Designing a minibinder against the toxin RelE

The target is RelE from Desulfovibrionaceae, the toxin of a bacterial addiction module, or toxin-antitoxin pair. Its site is a largely helical surface, bordered by a strand and loops, that mixes nonpolar, polar and charged side chains.

Target sequence: MSANEQKIIWVGSSKKDLRNQPLEVVQAVGYSLHVAQQGGCPENSEAFGQGGSGVMEISVDCKTDTYRTMYVAKLTKGVYVLHSFQKKSKKGKSTPKAEIDKVKARYKEAVDYDMK

Starting minibinder, 78 residues: SLDDLTVKQMQAIFEKKASESKKAAREIMRLFYKVIARKRARAKREGDKKVLAEIKELRGLQGEFVVYNQGDNDDDDQ

Here is the predicted structure of the unmutated complex.
């Protein structure tokens, strides 16, 4: 039982983007974020080495698509949700550059916010 | 008793309390923790695989709460 549950801080349009995904994705990502709020590591997550220090990636498959949500929980004010998007079904697992760039920009925004 | 609460009853309680306030919804999430813990212990002790499906559904409701009810608006009046 956690006495110091971290709050959720949505960066940019990340909340809107996630809410527009299928319900089963919303449920799975939301539960994973809940685990992160407790200081844990969600089972469907792994380090995302291209976005910034401590950035994690939650992956959820739904039908033929994969949905990715990037967050960082090692900052001081809460769990920052940086970006959530659908990776369209094609060969390869790599994250498109445009999505990586958005994560990097929002990571900087989160760090700047967390320092205030 | 917490042991007798079904997924449908928990969903109804959550939906009613979420319509009242964000604070009430958060308090119900603590109830969800207790109910899930009891169901997990029962599933482990008795090997009841139907209870595992119930746990998955309850965790889905917790996930919905995070996405739809938490974030920048949680502290509107603070």
């Amino acid at each position: 039982m956690s006495a110091n549950e971290q709050k959720i801080i949505w960066v940019g349009s990340s909340k809107k983007d996630l809410r527009n995904q299928p319900l089963e994705v919303v449920q799975a990502v939301g539960y994973s974020l809940h685990v992160a709020q407790q200081g844990g590591c969600p089972e469907n997550s792994e380090a995302f080495g291209q976005g910034g220090s401590g950035v994690m990636e939650i992956s959820v498959d739904c039908k033929t698509d994969t949905y990715r949500t990037m967050y960082v929980a090692k900052l001081t004010k809460g769990v920052y949700v940086l970006h959530s998007f659908q990776k369209k079904s094609k060969k390869g697992k790599s994250t498109p550059k445009a999505e990586i760039d958005k994560v990097k920009a929002r990571y900087k925004e989160a760090v700047d916010y967390d320092m205030k | 008793s917490l042991d007798d609460l079904t997924v449908k009853q928990m969903q109804a309680i959550f939906e009613k309390k979420a319509s009242e306030s964000k604070k009430a919804a958060r308090e119900i999430m603590r109830l969800f923790y207790k109910v899930i813990a009891r169901k997990r212990a029962r599933a482990k002790r008795e090997g009841d695989k139907k209870v595992l499906a119930e746990i998955k559904e309850l965790r889905g409701l917790q996930g919905e709460f995070v996405v739809y009810n938490q974030g920048d608006n949680d502290d509107d009046d603070q």

All structures here are modeled, so every effect on binding is a prediction rather than a measurement. Each round changes the best design so far and is judged against it, and only improvements are carried forward.

In round 1, with Val66 to Ser installed, the design is predicted to be a far poorer binder. Val66, in the binder's third helix, lies against the target's Ile8, Gly30, Leu33 and His34, whereas serine only grazes the target's Gly30 and Gln37. The small polar side chain probably leaves this mostly nonpolar patch poorly covered.

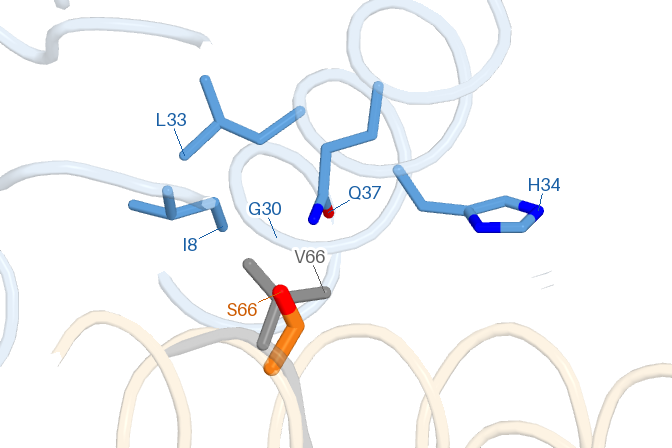
Val66 to Ser, with the old side chain in gray, the new in orange, and target Ile8, Gly30, Leu33, His34 and Gln37 in blue. Throughout, dashed lines are the polar contacts of just the one model drawn; the text counts only contacts that most of the models share.

Round 2 applies Tyr33 to Phe and Arg59 to Leu, which together strongly disfavor predicted binding. Tyr33, in the binder's second helix, hydrogen bonds to target His34, and Arg59, in the third, to target Tyr31. Neither replacement side chain can make such a bond, and the variant cannot be placed reliably on the target. Losing polar anchors is a plausible cause, but the blame cannot be divided.

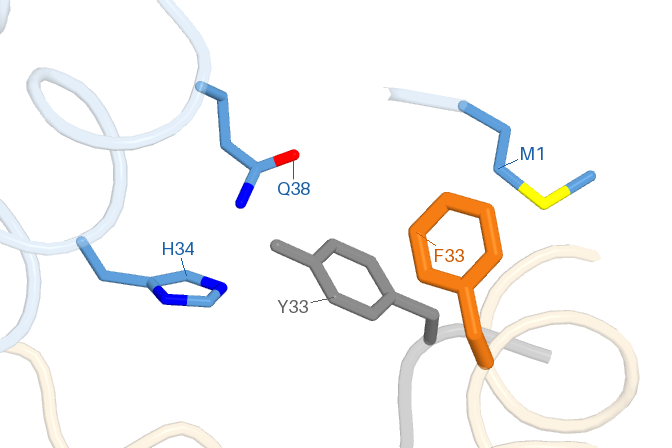
Tyr33 to Phe, with the variant overlaid on the earlier pose, near target Met1, His34 and Gln38.

Round 3 changes Tyr33 to Glu, and predicted affinity rises. Glutamate keeps the hydrogen bond to target His34 while giving up the ring's packing against it. A carboxylate may be the better partner for histidine in this setting, although the contacts alone do not explain the gain. Glu33 is carried forward.

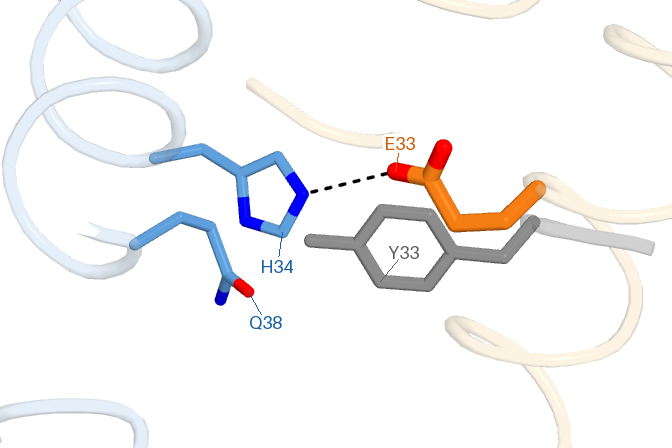
Tyr33 to Glu, beside target His34 and Gln38.

In round 4, the model suggests that Gly63 to Ser leaves affinity far lower than before. This third-helix glycine lightly brushes the target's Val26, Gln27, Gly30 and Tyr31, and with serine no dependable bound arrangement emerges. The helices probably approach too closely here to admit even a small side chain.

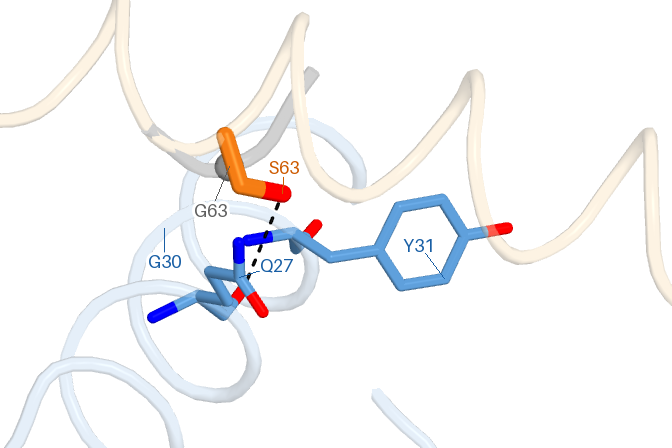
Gly63 to Ser, facing target Gln27, Gly30 and Tyr31.

In the presence of Gln62 to Ile and Gln70 to Met, in round 5, modeled binding appears enhanced. In the third helix, Gln62 scarcely reaches the target's Tyr31 and His34, while isoleucine rests against both, as suits a nonpolar group beside rings. In the following loop, Met70 retains the packing on target Ile8 and the backbone hydrogen bond to target Trp10, but drops the bonds to target Lys15 and Gln37.

Elsewhere, binder Arg30 and Arg40 gain salt bridges to target Glu5 and Glu43 respectively, binder Glu33 gains a hydrogen bond to target Tyr31, and binder Val66 leaves target Leu33. Both changes are kept, and neither can be credited alone.

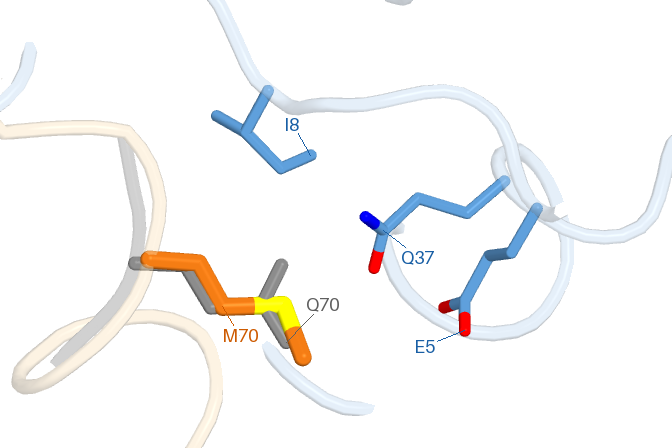
Gln70 to Met, with target Glu5, Ile8 and Gln37.

With Val67 to Ile installed in round 6, the design is expected to bind about equally well. This third-helix valine already nestles against the target's Trp10, Leu18 and Val26. Isoleucine keeps those contacts, reaches target Gly30 and adds a backbone hydrogen bond to target Arg19. The patch seems to accept the extra carbon without rewarding it, so valine stays.

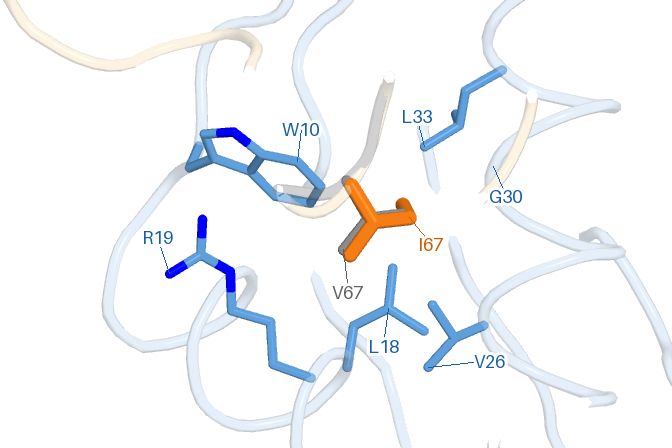
Val67 to Ile, among target Trp10, Leu18, Arg19, Val26 and Gly30.

Applied to the best design so far in round 7, Arg59 to Met disfavors predicted binding. Methionine still lies against target Tyr31 but lacks arginine's hydrogen bond to it, and the salt bridge from binder Arg40 to target Glu43 also disappears. These polar losses may account for the decline.

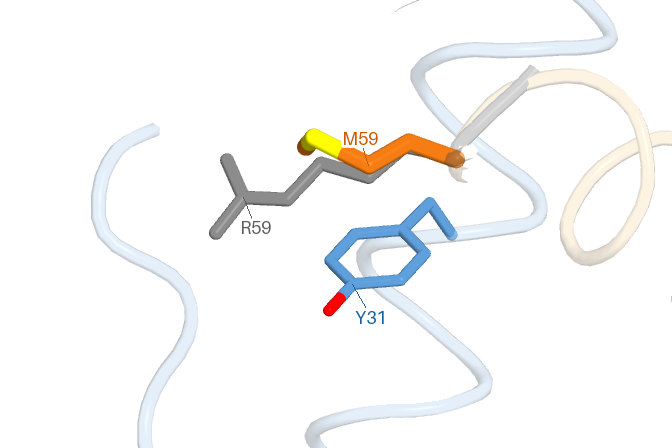
Arg59 to Met, beside target Tyr31.

Round 8 combines Ile62 to Lys with Gln78 to His, and predicted affinity falls sharply. Lysine touches and hydrogen bonds to target His34 but abandons target Tyr31. Binder Glu33, Arg40 and Asp72 also lose their polar links to target Tyr31, Glu43 and Lys15 respectively. Position 78, at the binder's end, has no lasting contact in either form, so suspicion falls on the lysine, though the pairing prevents proof.

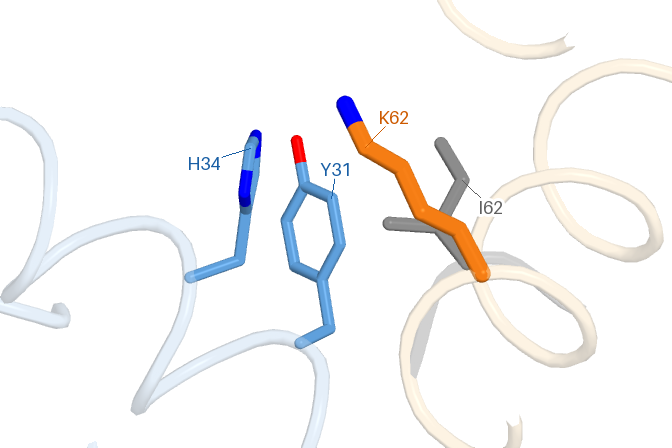
Ile62 to Lys, against target Tyr31 and His34.

For round 9, the model suggests that Arg30 to Ser leaves affinity about where it was. The second-helix arginine forms a salt bridge with target Glu5, whereas serine merely skims target Glu5 and Gln38. The bridge seems to contribute little, perhaps because water competes well for both charges.

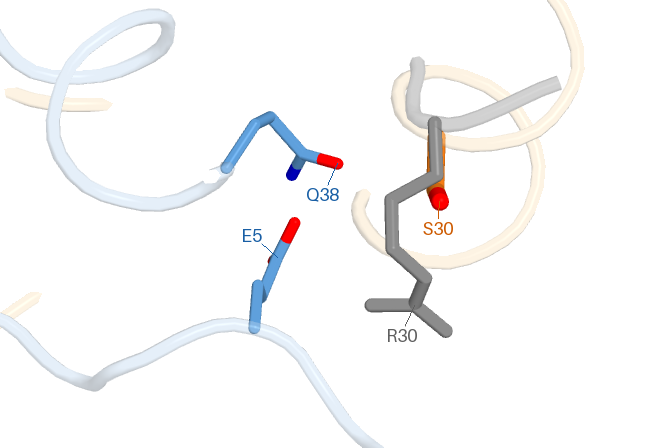
Arg30 to Ser, near target Glu5 and Gln38.

In the presence of Val66 to His, in round 10, computed binding appears greatly diminished. Histidine keeps valine's contact with target Gly30, adds target His34 and hydrogen bonds to target Gln37. Binder Tyr68 and Asn73 gain hydrogen bonds too, but binder Val67 and Met70 lose their hold on target Trp10. The larger ring may displace its neighbors at a cost that the new bonds do not repay.

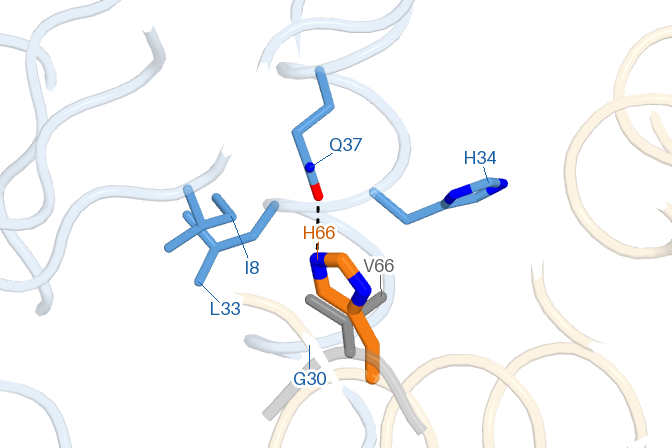
Val66 to His, among target Ile8, Gly30, Leu33, His34 and Gln37.

With Glu33 to Tyr installed in round 11, the design is predicted to be a better binder. Glutamate's hydrogen bond to target Tyr31 gives way to ring packing on target Val35 and Gln38. Binder Arg30 loses its salt bridge, and binder Arg59 its hydrogen bond to target Tyr31.

Tyr33 is carried forward, reversing round 3. The original tyrosine leaned on target His34, so the arrival of Ile62 and Met70 may have favored a different seat for the ring. The preferred residue at a position can depend on its surroundings.

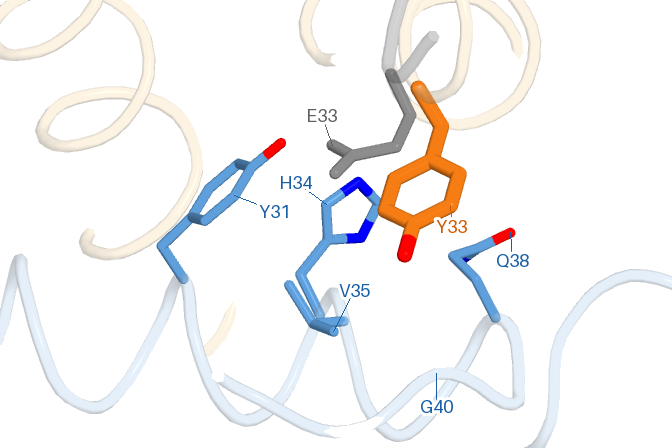
Glu33 to Tyr, with target Tyr31, His34, Val35 and Gln38.

Applied in round 12, Val66 to Tyr disfavors modeled binding. Valine now sits on target Ile8 and Gly30. Tyrosine spreads across the target's Ile8, Leu33, His34 and Gln37, hydrogen bonding to the last, but leaves Gly30. Taken with serine and histidine, this suggests that a compact nonpolar fit matters more here than reach.

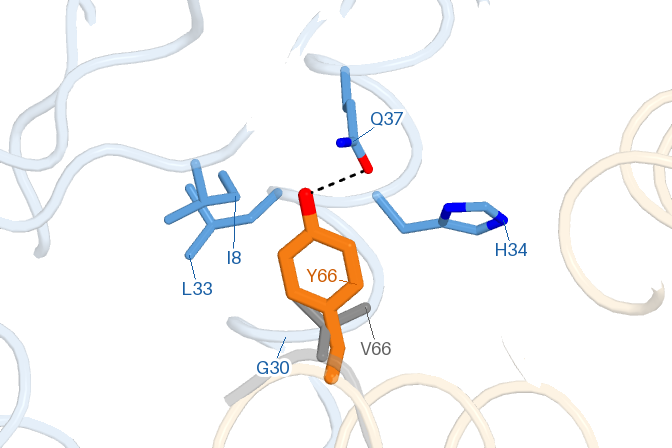
Val66 to Tyr, among target Ile8, Gly30, Leu33, His34 and Gln37.

Round 13 changes Asp72 to Gln, and predicted affinity stays about level. This loop aspartate only brushes target Ile8 and Trp10, while glutamine meets target Ile9 and hydrogen bonds to the backbone of target Trp10. The cost of ordering a flexible loop may cancel the benefit.

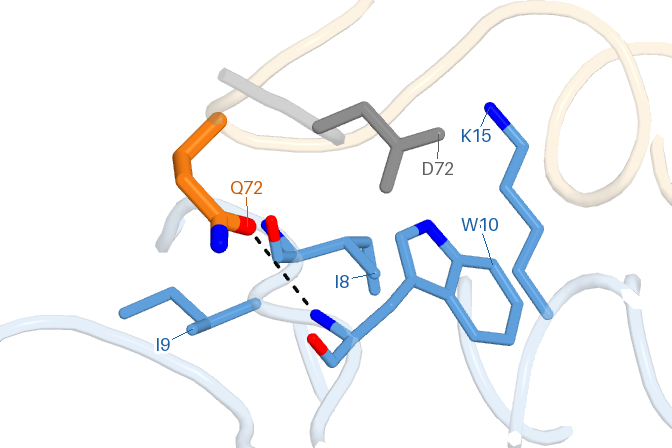
Asp72 to Gln, near target Ile8, Ile9, Trp10 and Lys15.

In round 14, the model suggests that Arg59 to Lys with Asp77 to Asn leaves affinity essentially unchanged. Lysine, another long, positively charged residue, lies against target Tyr31 as arginine does. Position 77, in the binder's tail, makes no persistent contact before or after.

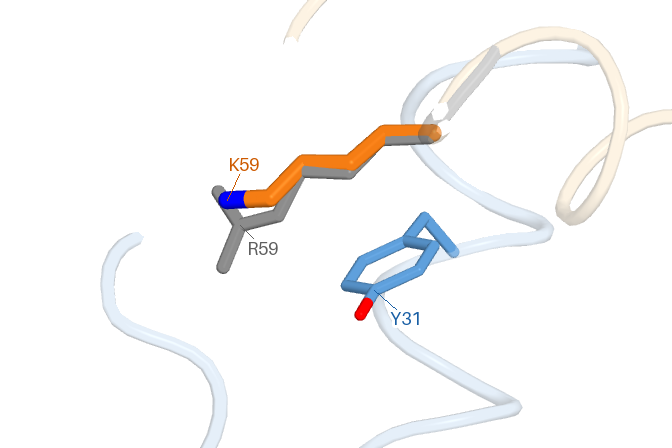
Arg59 to Lys, beside target Tyr31.

In the presence of Ile36 to Tyr and Arg59 to Val, in round 15, modeled binding appears diminished. Second-helix Ile36 hardly reaches target Tyr31, but the new tyrosine presses against it, as does Val59 in place of arginine. Binder Asp74 also gains a salt bridge to target Lys7. These contacts do not explain the loss, and either change could be responsible.

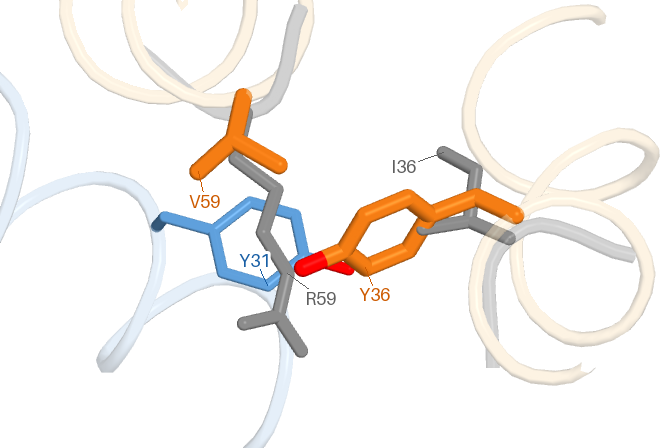
Arg59 to Val and Ile36 to Tyr, around target Tyr31.

With Asp72 to Glu installed in round 16, the design is predicted to be a roughly equivalent binder. Where aspartate makes only glancing contact, the longer glutamate forms a salt bridge with target Lys7, and its backbone pairs with that of target Ile8 and Trp10. As with glutamine, added polar contacts here bring no evident gain.

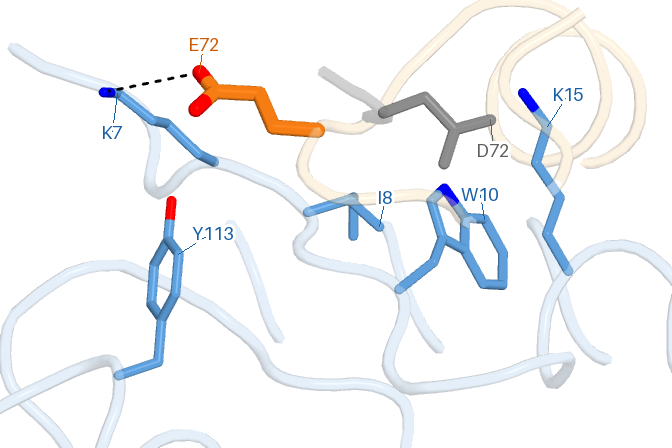
Asp72 to Glu, near target Lys7, Ile8, Trp10 and Lys15.

Applied in round 17, Asp76 to Pro is about neutral for computed binding. Neither residue holds a stable contact with the target, which probably explains why the tail tolerates both a lost charge and a stiffer backbone.

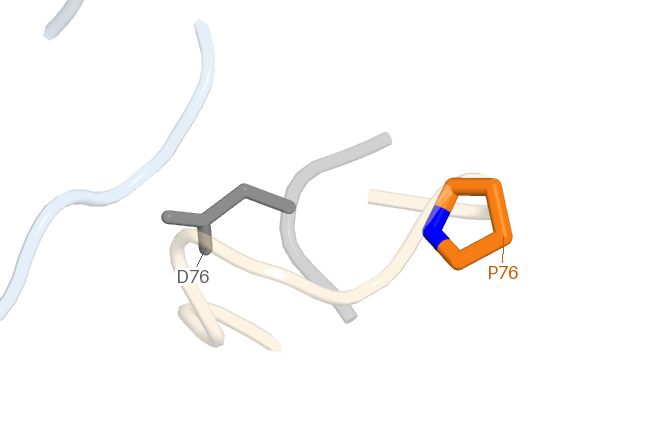
Asp76 to Pro, with the old binder overlaid on the new pose and no target residue near enough to draw.

Round 18 pairs Arg59 to Met with Tyr68 to Glu, and predicted affinity holds roughly steady. Third-helix Tyr68 lies against target Arg19 and Val26. Glutamate instead forms a salt bridge with that arginine and a backbone hydrogen bond to target Lys15. Met59 preserves the packing on target Tyr31. It may cost less than in round 7 because Arg59 no longer has a hydrogen bond to lose, or the two changes may offset each other.

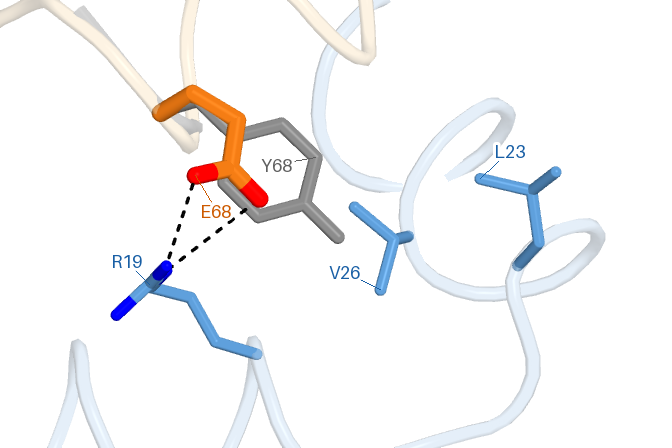
Tyr68 to Glu, with target Arg19, Leu23 and Val26.

In the presence of Arg30 to Lys, in round 19, modeled binding appears unaffected. Both positively charged side chains rest against target Glu5 without a salt bridge. Together with the earlier serine, this points to a tolerant position.

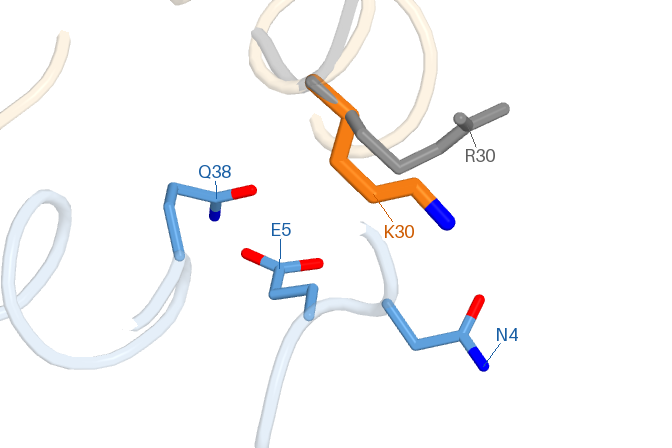
Arg30 to Lys, near target Asn4, Glu5 and Gln38.

The best design overall is the one from round 11. Because position 33 returns to tyrosine, it differs from the start only by Gln62 to Ile and Gln70 to Met. It is predicted to bind far better than the starting design, and its interface is modeled with confidence.

Final sequence: SLDDLTVKQMQAIFEKKASESKKAAREIMRLFYKVIARKRARAKREGDKKVLAEIKELRGLIGEFVVYNMGDNDDDDQ

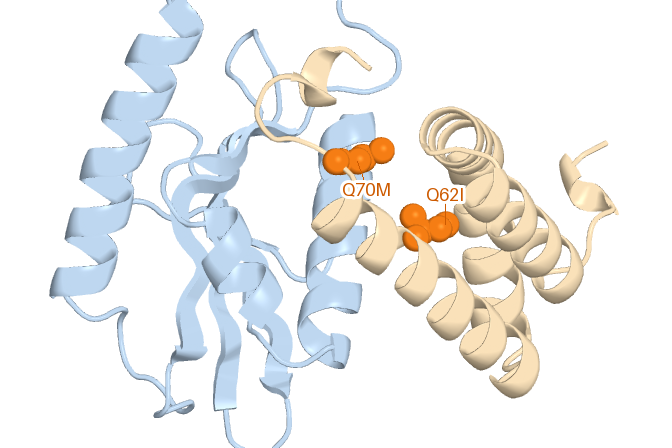
The final complex, with the target in pale blue, the binder in pale orange, and the changed side chains Ile62 and Met70 as orange spheres.

Against RelE, the predictions favor a closely fitting third helix with a compact nonpolar face. That means glycine at binder position 63, valine at 66 over target Ile8 and Gly30, and valine or isoleucine at 67 against target Trp10, Leu18 and Val26. Binder Ile62, on target Tyr31 and His34, is favored jointly with Met70, whose backbone bonds to target Trp10. Alongside that pair, tyrosine is preferred to glutamate at 33, where it covers target Val35 and Gln38. A long side chain such as arginine or lysine suits position 59 beside target Tyr31. Binder Glu64 and Arg40 add polar links to target Gln27 and Glu43, though neither is tested directly.

The predictions disfavor serine at 63, polar or bulky residues at 66, and probably lysine at 62. Substitutions tried at binder positions 30, 72, 76 and 77 make little difference, even when they add bonds. What the models favor above all is preserving the close fit at the center of the site.